A helical surface built from alanine, glycine and aliphatic side chains gives a binder little to grip. Its nonpolar atoms must be covered closely, while the charged residues around them need either partners or access to water. This was the problem posed by a site on the Asp23/Gls24 family envelope stress response protein from a Dermatophilaceae bacterium, approached here with a nanobody.

Target sequence: MTRELPSAETVDVIRAAVLGVPGVAGLHAGAYGEAATHFPGRSVPGVQVRPEGASVHLVLAWGAPAEATASEVRAVVSRITDRPVDVVIEDVAGPAGPMMGEDSGP

Starting nanobody: QVQLVESGGGLVQPGGSLRLSCAASGSTSSIRSMGWYRQAPGEQRESVASMFNVGITDYADSVKGRFTISRDNAKNTVALQMNSLKPEDTAVYYCHALSITSSSVTQYWGQGTQVTVSS

Structure prediction before any mutation:
């Protein structure tokens, strides 16, 4: 039943699928950490699944086509959940270091 | 359909090392990620290490700096080098793959290999 509250497995599958899309350098919890799902003992930045919709917040790889990458992420996540899917590009990885956008905090 | 076969588990003393290997066969061109999960008796299965596109890797906090996931140049094989093993690492380790097609996202699991860290 895809309309139930999300399980940890569903969130984890969405994360893995998004990180498998060419052009994605990572997931991003938002400027204030607001875009994450929290489980006991861990959190999943950049993935939220609610009854009304799912959202993905990502870091774009340097030089990747923004609209095409976001469109592919939306399509992939839509194969996992029936909910409306929103994709937000929060940052772009630097040309020398694909993980720079994820260093915004401990 | 994809089949995953793990190898390399065993019994090792604390501080020792093991290397796990997982070979994928079947419809492997649609695999977008591979990785390792583990499950100890009475515990929920947890992600240990995953490899995604273009060198993106992820590790559980409890294994960072001790475990390294790598891809064999023969493709469709991933390995997990486990160093500085602790009793807390004792678990069945499962290979996991995520396959993405134009119509589906599918998880595949291996049968698991036992890792036991004990004196």
């Amino acid at each position: 039943m895809t309309r139930e509250l999300p399980s940890a497995e569903t969130v984890d599958v969405i994360r893995a699928a998004v990180l498998g899309v060419p052009g994605v350098a990572g997931l991003h919890a938002g400027a204030y950490g607001e875009a994450a799902t929290h489980f006991p003992g861990r959190s999943v930045p950049g993935v939220q699944v609610r009854p009304e919709g799912a959202s993905v917040h990502l870091v774009l790889a340097w030089g990747a086509p923004a609209e095409a990458t976001a469109s592919e992420v939306r399509a992939v996540v839509s194969r996992i959940t029936d909910r409306p899917v929103d994709v937000v590009i929060e940052d772009v990885a630097g040309p020398a270091g694909p993980m720079m956008g994820e260093d915004s905090g401990p | 359909q994809v089949q995953l076969v793990e190898s390399g588990g065993g019994l090792v003393q604390p501080g020792g090392s093991l290397r796990l290997s997982c070979a994928a066969s079947g419809s492997t061109s649609s695999i977008r990620s591979m990785g390792w999960y583990r499950q100890a008796p009475g515990e929920q299965r947890e992600s240990v290490a995953s490899m995604f596109n273009v060198g993106i890797t992820d590790y559980a906090d409890s294994v960072k700096g001790r475990f390294t996931i790598s891809r064999d140049n023969a493709k469709n094989t991933v390995a997990l080098q486990m160093n500085s093993l602790k009793p807390e690492d004792t678990a069945v380790y499962y290979c996991h793959a995520l396959s993405i097609t134009s119509s589906s996202v599918t998880q595949y699991w291996g049968q698991g290999t036992q890792v036991t860290v004990s004196s």

Every structure and every effect on binding described here was computed, and none was measured. Residues are numbered sequentially along each chain, not by an antibody convention.

In the starting model, the nanobody's CDR2 loop laid Phe52 against target Ala16 and Leu19, Asn53 against Gly20 and Ile56 against Ala25, while its Asp58 formed a salt bridge with target Arg15. From CDR3, Leu98 covered target Ala16 and Ala17, Ile100 reached target Ala17 and Val76, and Val105 met target Arg79 and Ile80. Hydrogen bonds tied this loop to target Arg79 and Glu9. Each candidate added mutations to the running best, which was initially this nanobody.

## Candidate 1: positions 52 and 100

With tryptophan in place of Phe52 and glutamate in place of Ile100, predicted affinity decreased sharply. Both original residues had rested on nonpolar target side chains, and the variant could not be placed reliably. The larger ring may have crowded the helix, or the carboxylate may have been costly to bury beside target Val76.

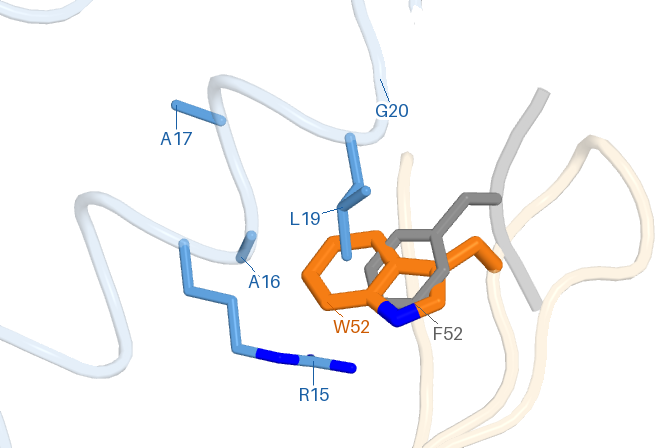
Tryptophan in place of Phe52, with the old side chain gray, the new one orange, and target residues including Ala16, Leu19 and Gly20 blue. Throughout, dashed lines are the polar contacts of just the one model drawn; the discussion ignores those that don't recur across predictions.

## Candidate 2: positions 32 and 98

Leucine in place of Arg32, in CDR1, and methionine in place of Leu98 were expected to hurt greatly. Arg32 had only grazed target Gly20 and Pro22, whereas Leu98 lay directly on the helix. That makes the flexible methionine a plausible suspect, but there was no dependable model of the complex to check.

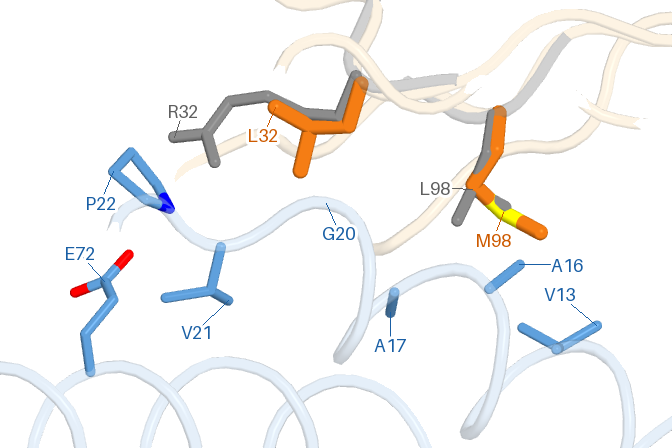
Methionine in place of Leu98 and leucine in place of Arg32, overlaid on the earlier pose near target Ala16, Ala17 and Gly20.

## Candidate 3: positions 33 and 103

Threonine in place of both Ser33 and Ser103 increased predicted affinity, and this became the running best. Thr33 kept serine's light touch on target Ala16 and also brushed Gly20, while binder position 103 still only skimmed target Arg79. Threonine keeps the hydroxyl and adds a methyl group, which might fill a gap or stiffen a loop, though such faint contacts explain little.

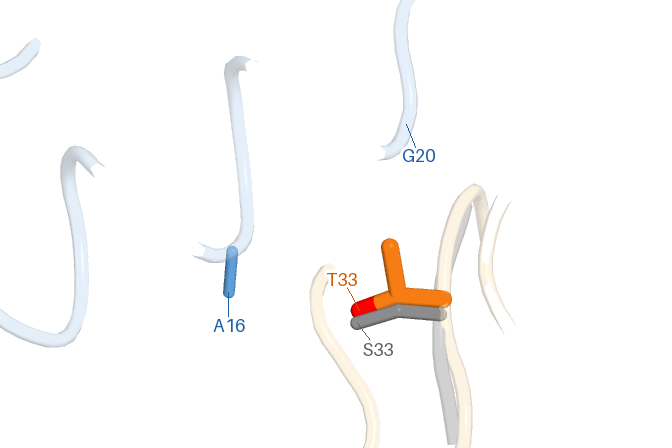
Threonine in place of Ser33, beside target Ala16 and Gly20.

## Candidate 4: positions 54, 56 and 102

This candidate carried serine in place of Val54, lysine in place of Ile56 and alanine in place of Ser102. Predicted affinity increased greatly, and all three joined the threonines in the running best.

The local contacts did not explain the gain. Position 54 had no steady partner before or after, Lys56 exchanged isoleucine's packing for glancing contact with target Val24, Ala25 and Glu102, and Ala102 kept the backbone hydrogen bond to target Arg79.

The nanobody as a whole shifted, however. Its framework residue Tyr37 now met target Val13, and its Gln44 lay against target Ser7 and hydrogen-bonded to the backbone of Ala8. In exchange, Ile100 left target Ala17, and Thr101 and Gln107 lost their hydrogen bonds to target Arg79 and Glu9, respectively. The new seating may account for the gain, but no single mutation can be credited.

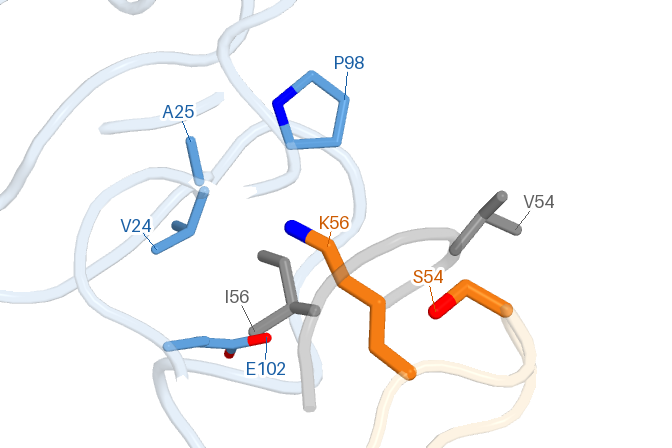
Lysine in place of Ile56 and serine in place of Val54, with target Val24, Ala25, Pro98 and Glu102.

## Candidate 5: positions 96 and 103

Serine in place of His96, together with glutamate in place of Thr103, was expected to hurt severely. In the running best, His96 rested on target Val13 and Thr103 made a backbone hydrogen bond to target Arg79. No trustworthy pose emerged for the variant. Serine may have been too short to cover the valine, and a negative charge near the arginine evidently did not rescue the pair.

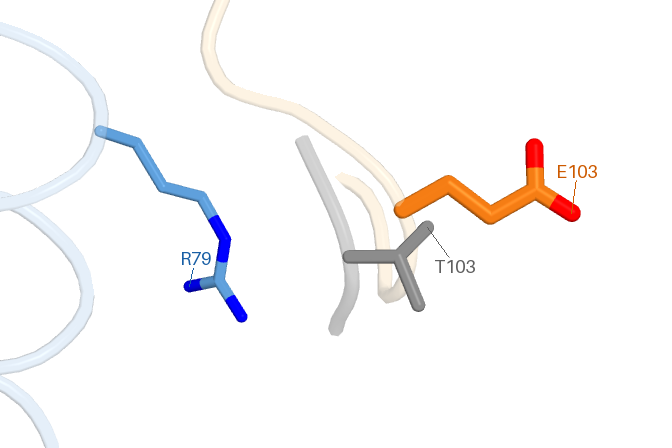
Glutamate in place of Thr103, superimposed on the earlier pose beside target Arg79.

## Candidate 6: positions 56, 98 and 103

Proline in place of Lys56, glutamate in place of Leu98 and serine in place of Thr103 brought a large decrease in predicted affinity, leaving the binding geometry uncertain. Leu98 had covered target Val13, Ala16 and Ala17, whose side chains cannot replace the water a carboxylate loses on burial. That is a likely cause, although proline could also have distorted CDR2.

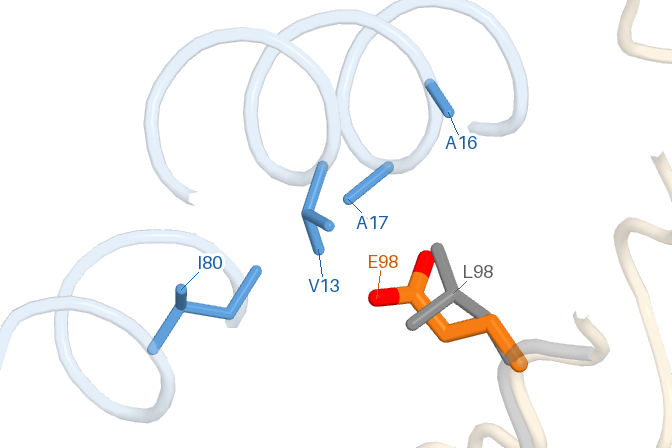
Glutamate in place of Leu98, laid onto the earlier pose among target Val13, Ala16, Ala17 and Ile80.

## Candidate 7: positions 32 and 107

With glutamate in place of Arg32 and proline in place of Gln107, predicted affinity decreased steeply. In the running best, Arg32 lay against target Gly20 and formed a salt bridge with Glu72. Glu32 held no steady contact, while Pro107 still met target Val13.

The pose moved, taking binder Tyr37 from target Val13 to Asp12 and detaching binder Gln44 from target Ser7 and Ala8. New hydrogen bonds to target Arg42 and Leu19 apparently did not compensate. Either charge repulsion or proline's constrained backbone could have prompted the movement.

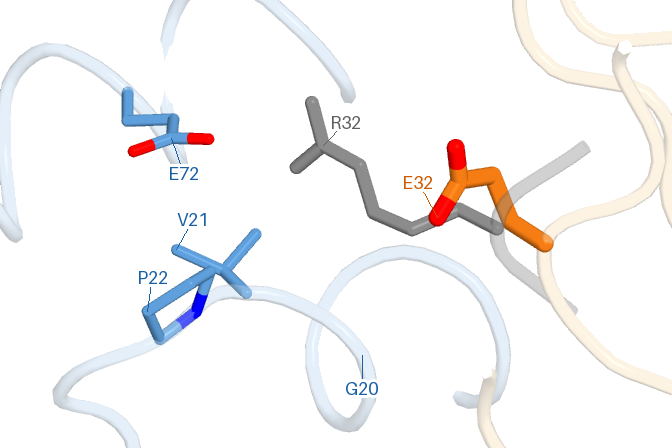
Glutamate in place of Arg32, with target Gly20, Val21, Pro22 and Glu72.

## Candidate 8: positions 32, 56 and 107

Proline in place of Arg32, isoleucine in place of Lys56 and glutamate in place of Gln107 were together expected to hurt badly, and the complex could not be modelled with confidence. The mutations removed the partner of target Glu72 and put a charge where glutamine had covered target Val13. Isoleucine had been accommodated at 56 earlier, so its return seems a less likely cause of the lost pose.

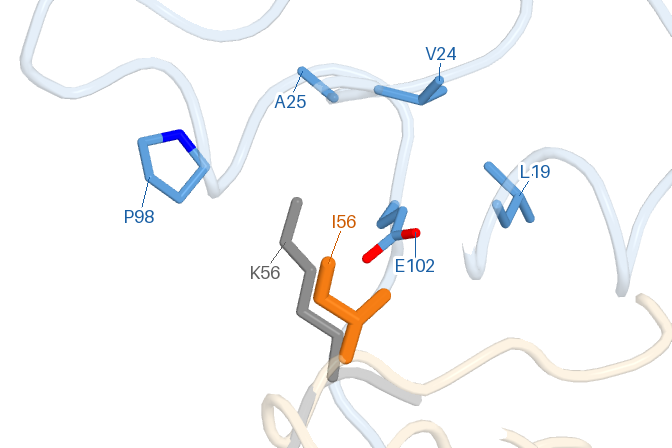
Isoleucine in place of Lys56, overlaid on the earlier pose near target Leu19, Val24, Ala25 and Glu102.

## Candidate 9: positions 32 and 57

Next came tyrosine in place of Arg32 and leucine in place of Thr57, and predicted affinity decreased greatly. Tyr32 nestled against target Ala17 and Gly20 and hydrogen-bonded to their backbone and that of Val21, while position 57 stayed out of steady contact. However, the bridge to target Glu72 disappeared, as did the framework contacts of Tyr37 with target Val13 and Arg45 with target Glu9. Attractive local bonds can come with losses across the interface.

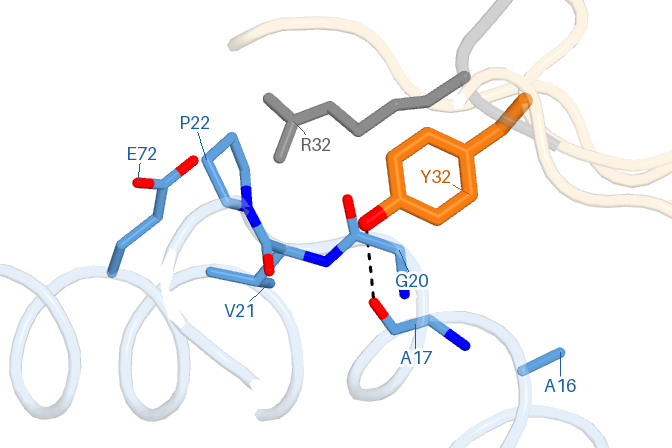
Tyrosine in place of Arg32, near target Ala17, Gly20, Val21 and Glu72.

## Candidate 10: positions 50 and 58

Lysine in place of Ser50 and glutamate in place of Asp58 were expected to hurt substantially. Ser50 had just reached target Ala16, and Asp58 had paired with target Arg15 while leaning on Leu19. The variant found no convincing pose. Lysine may have been too bulky and too near the arginine, or glutamate's extra length may have spoiled the salt bridge.

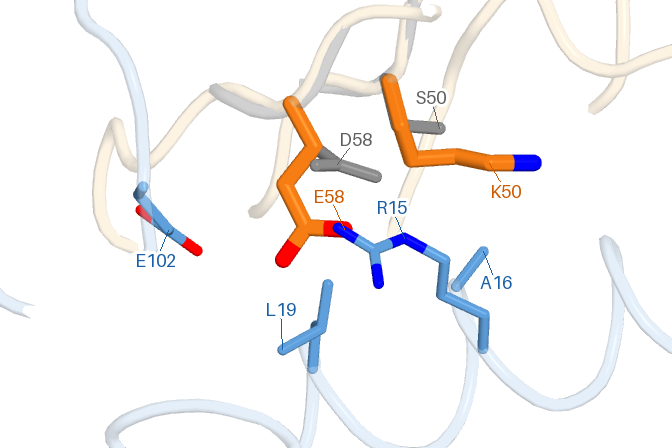
Glutamate in place of Asp58 and lysine in place of Ser50, set on the earlier pose with target Arg15, Ala16 and Leu19.

## Candidate 11: positions 98, 103 and 107

For phenylalanine in place of Leu98, glycine in place of Thr103 and histidine in place of Gln107, predicted affinity decreased sharply. Leu98 and Gln107 had shared target Val13, while Thr103 bonded to target Arg79. Rigid rings might fit poorly there, and glycine might loosen CDR3, but the new placement was too uncertain to tell.

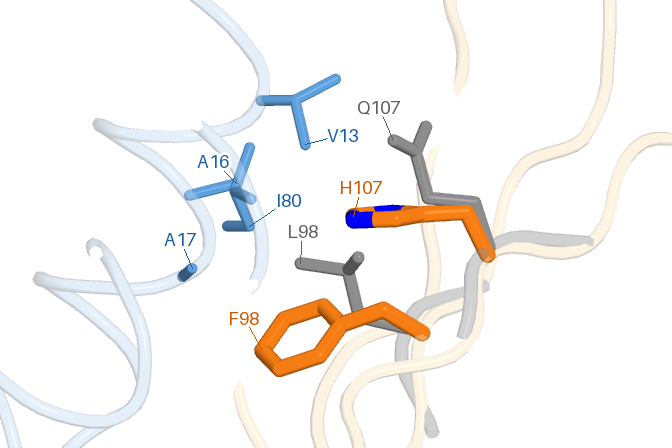
Phenylalanine in place of Leu98 and histidine in place of Gln107, superimposed on the earlier pose near target Val13, Ala16, Ala17 and Ile80.

## Candidate 12: positions 32 and 100

Aspartate in place of Arg32 and methionine in place of Ile100 left predicted affinity about the same, so neither was kept. Asp32 gave up arginine's contacts, whereas Met100 retained target Val76 and extended to Ala17 and Gly20. Binder His96 and Leu98 both slipped off target Val13. Methionine's reach may have offset these losses, and the bridge to target Glu72 appeared dispensable in this combination.

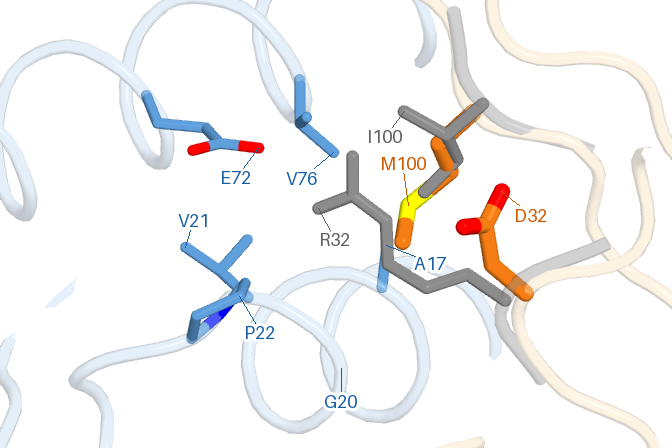
Methionine in place of Ile100 and aspartate in place of Arg32, with target Ala17, Gly20, Glu72 and Val76.

## Candidate 13: positions 103 and 107

Glycine in place of Thr103 and histidine in place of Gln107, now with Leu98 intact, were expected to hurt severely. No reliable pose was found, so candidate 11's decrease had not required phenylalanine. A looser backbone near target Arg79 and a poorer fit on target Val13 both remained possible causes.

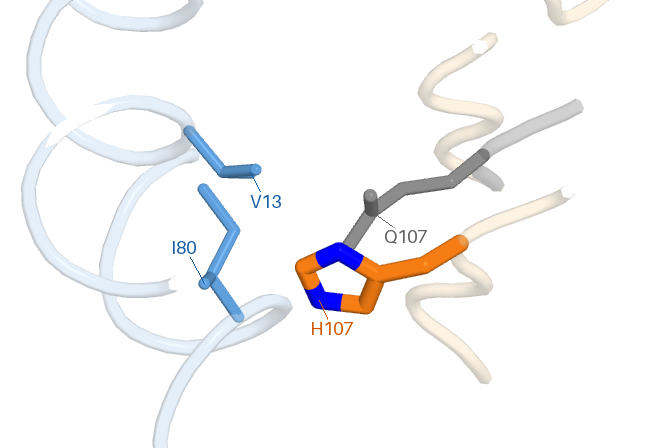
Histidine in place of Gln107, beside target Val13 and Ile80.

## Candidate 14: positions 33 and 56

Asparagine in place of Thr33 and phenylalanine in place of Lys56 greatly decreased predicted affinity and left the pose unresolved. Both original residues had touched the target only lightly, so their contacts offer little explanation. Asparagine's polar amide may have suited target Ala16 and Gly20 less well than threonine did.

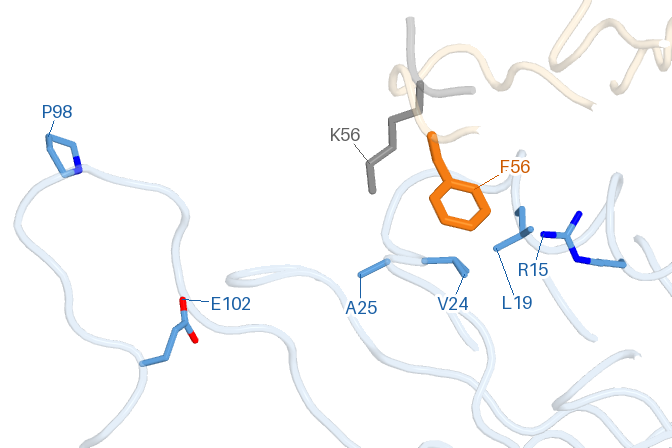
Phenylalanine in place of Lys56, near target Leu19, Val24, Ala25 and Glu102.

## Candidate 15: positions 57 and 98

Isoleucine in place of both Thr57 and Leu98 was expected to hurt a great deal. Ile98 kept target Ala16 and Ala17 but lost Val13, while Ile57 picked up target Ser104 and Tyr37 gained target Asp12. Isoleucine branches closer to the backbone than leucine, so shape may matter at 98 as well as hydrophobicity. Position 57 could also be responsible, since candidate 9 had a larger aliphatic residue there too.

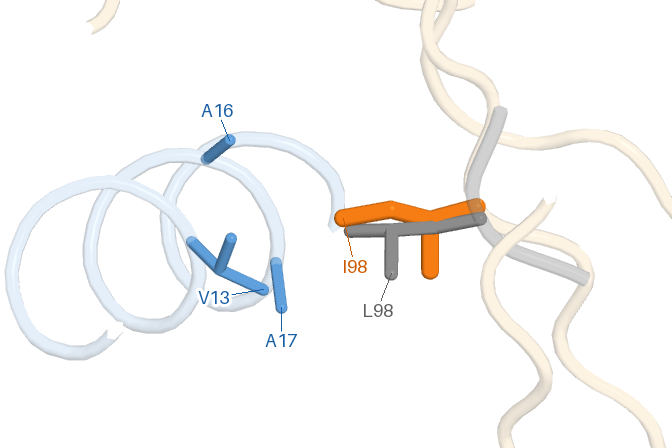
Isoleucine in place of Leu98, with target Val13, Ala16 and Ala17.

## Candidate 16: positions 56 and 102

With arginine in place of Lys56 and isoleucine in place of Ala102, predicted affinity decreased steeply. Arg56 gained hydrogen bonds to the target backbone at Leu19, Val24 and Ala25. Yet Ile102 lost the backbone bond to target Arg79, and binder Gln44 no longer rested on target Ser7. A bulky, branched residue may have kept the CDR3 backbone from approaching closely.

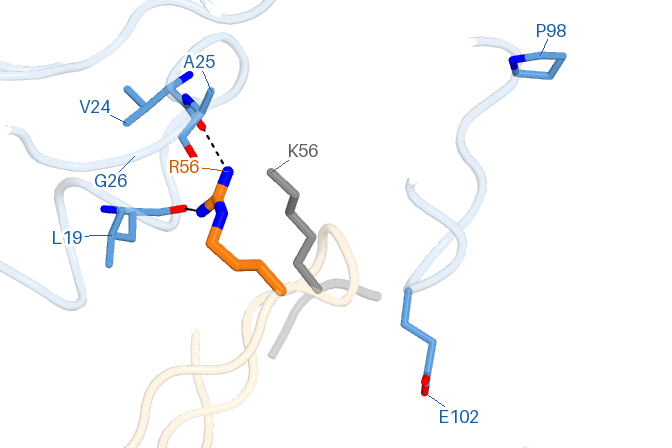
Arginine in place of Lys56, near target Leu19, Val24 and Ala25.

## Candidate 17: positions 58 and 102

Glutamine in place of both Asp58 and Ala102 was expected to hurt, though less drastically. Gln102 preserved the backbone bond to target Arg79, and Tyr37 gained contact with target Asp12. Gln58 lay against target Arg15 and Leu19 but, being neutral, made no salt bridge. That lost charge pair is the likeliest explanation.

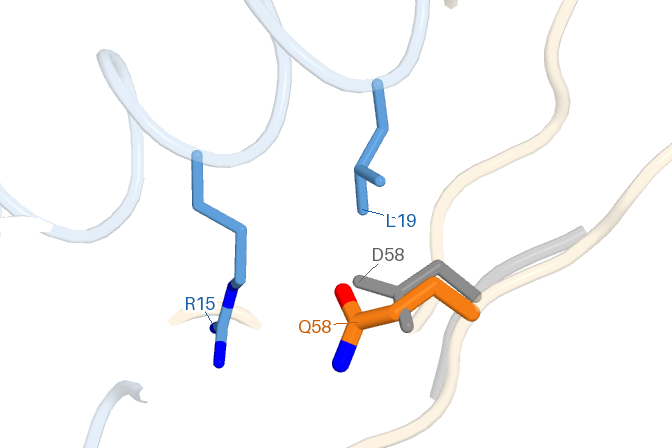
Glutamine in place of Asp58, beside target Arg15 and Leu19.

## The resulting design

Candidate 4 was the best overall, with predicted affinity far above that of the starting nanobody. It carried Thr33, Ser54, Lys56, Ala102 and Thr103.

Final sequence: QVQLVESGGGLVQPGGSLRLSCAASGSTSSIRTMGWYRQAPGEQRESVASMFNSGKTDYADSVKGRFTISRDNAKNTVALQMNSLKPEDTAVYYCHALSITATSVTQYWGQGTQVTVSS

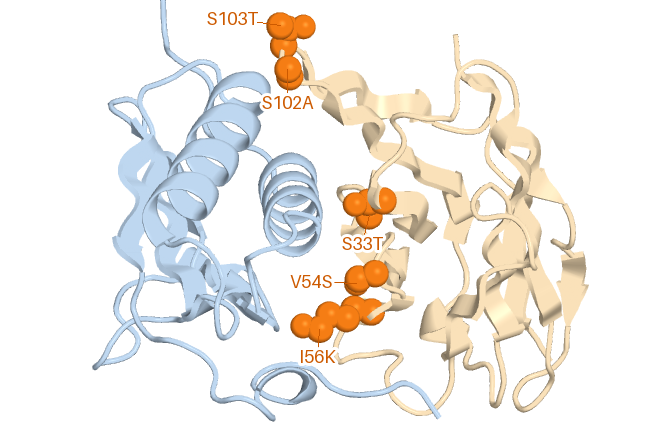
The whole final complex, with the target pale blue, the binder pale orange and the side chains that differ from the start as orange spheres.

The predictions favored a closely fitted, uncharged core. Binder Phe52 and Leu98 covered the target helix from Val13 to Gly20, binder Tyr37, His96 and Gln107 gathered around target Val13, and binder Ile100 and Val105 supplied aliphatic surface for target Val76. Complementary charges surrounded this core, with binder Asp58, Arg45, Glu46 and Arg32 pairing with target Arg15, Glu9, Arg42 and Glu72, respectively. Framework residues Gln44, Ser47 and Trp109 extended the interface over the start of the target helix.

Because mutations always came in groups, preferences at single positions remain inferences. The predictions favored keeping leucine at 98, aspartate at 58 and glutamine at 107, with threonine at 33 and lysine at 56 along the edge. At 102 and 103 they favored compact residues, alanine and threonine, that let the backbone bond to target Arg79. They argued against new charges or larger rings in the core, proline or glycine at the loop positions tested, and extra local hydrogen bonds gained at the expense of framework contacts.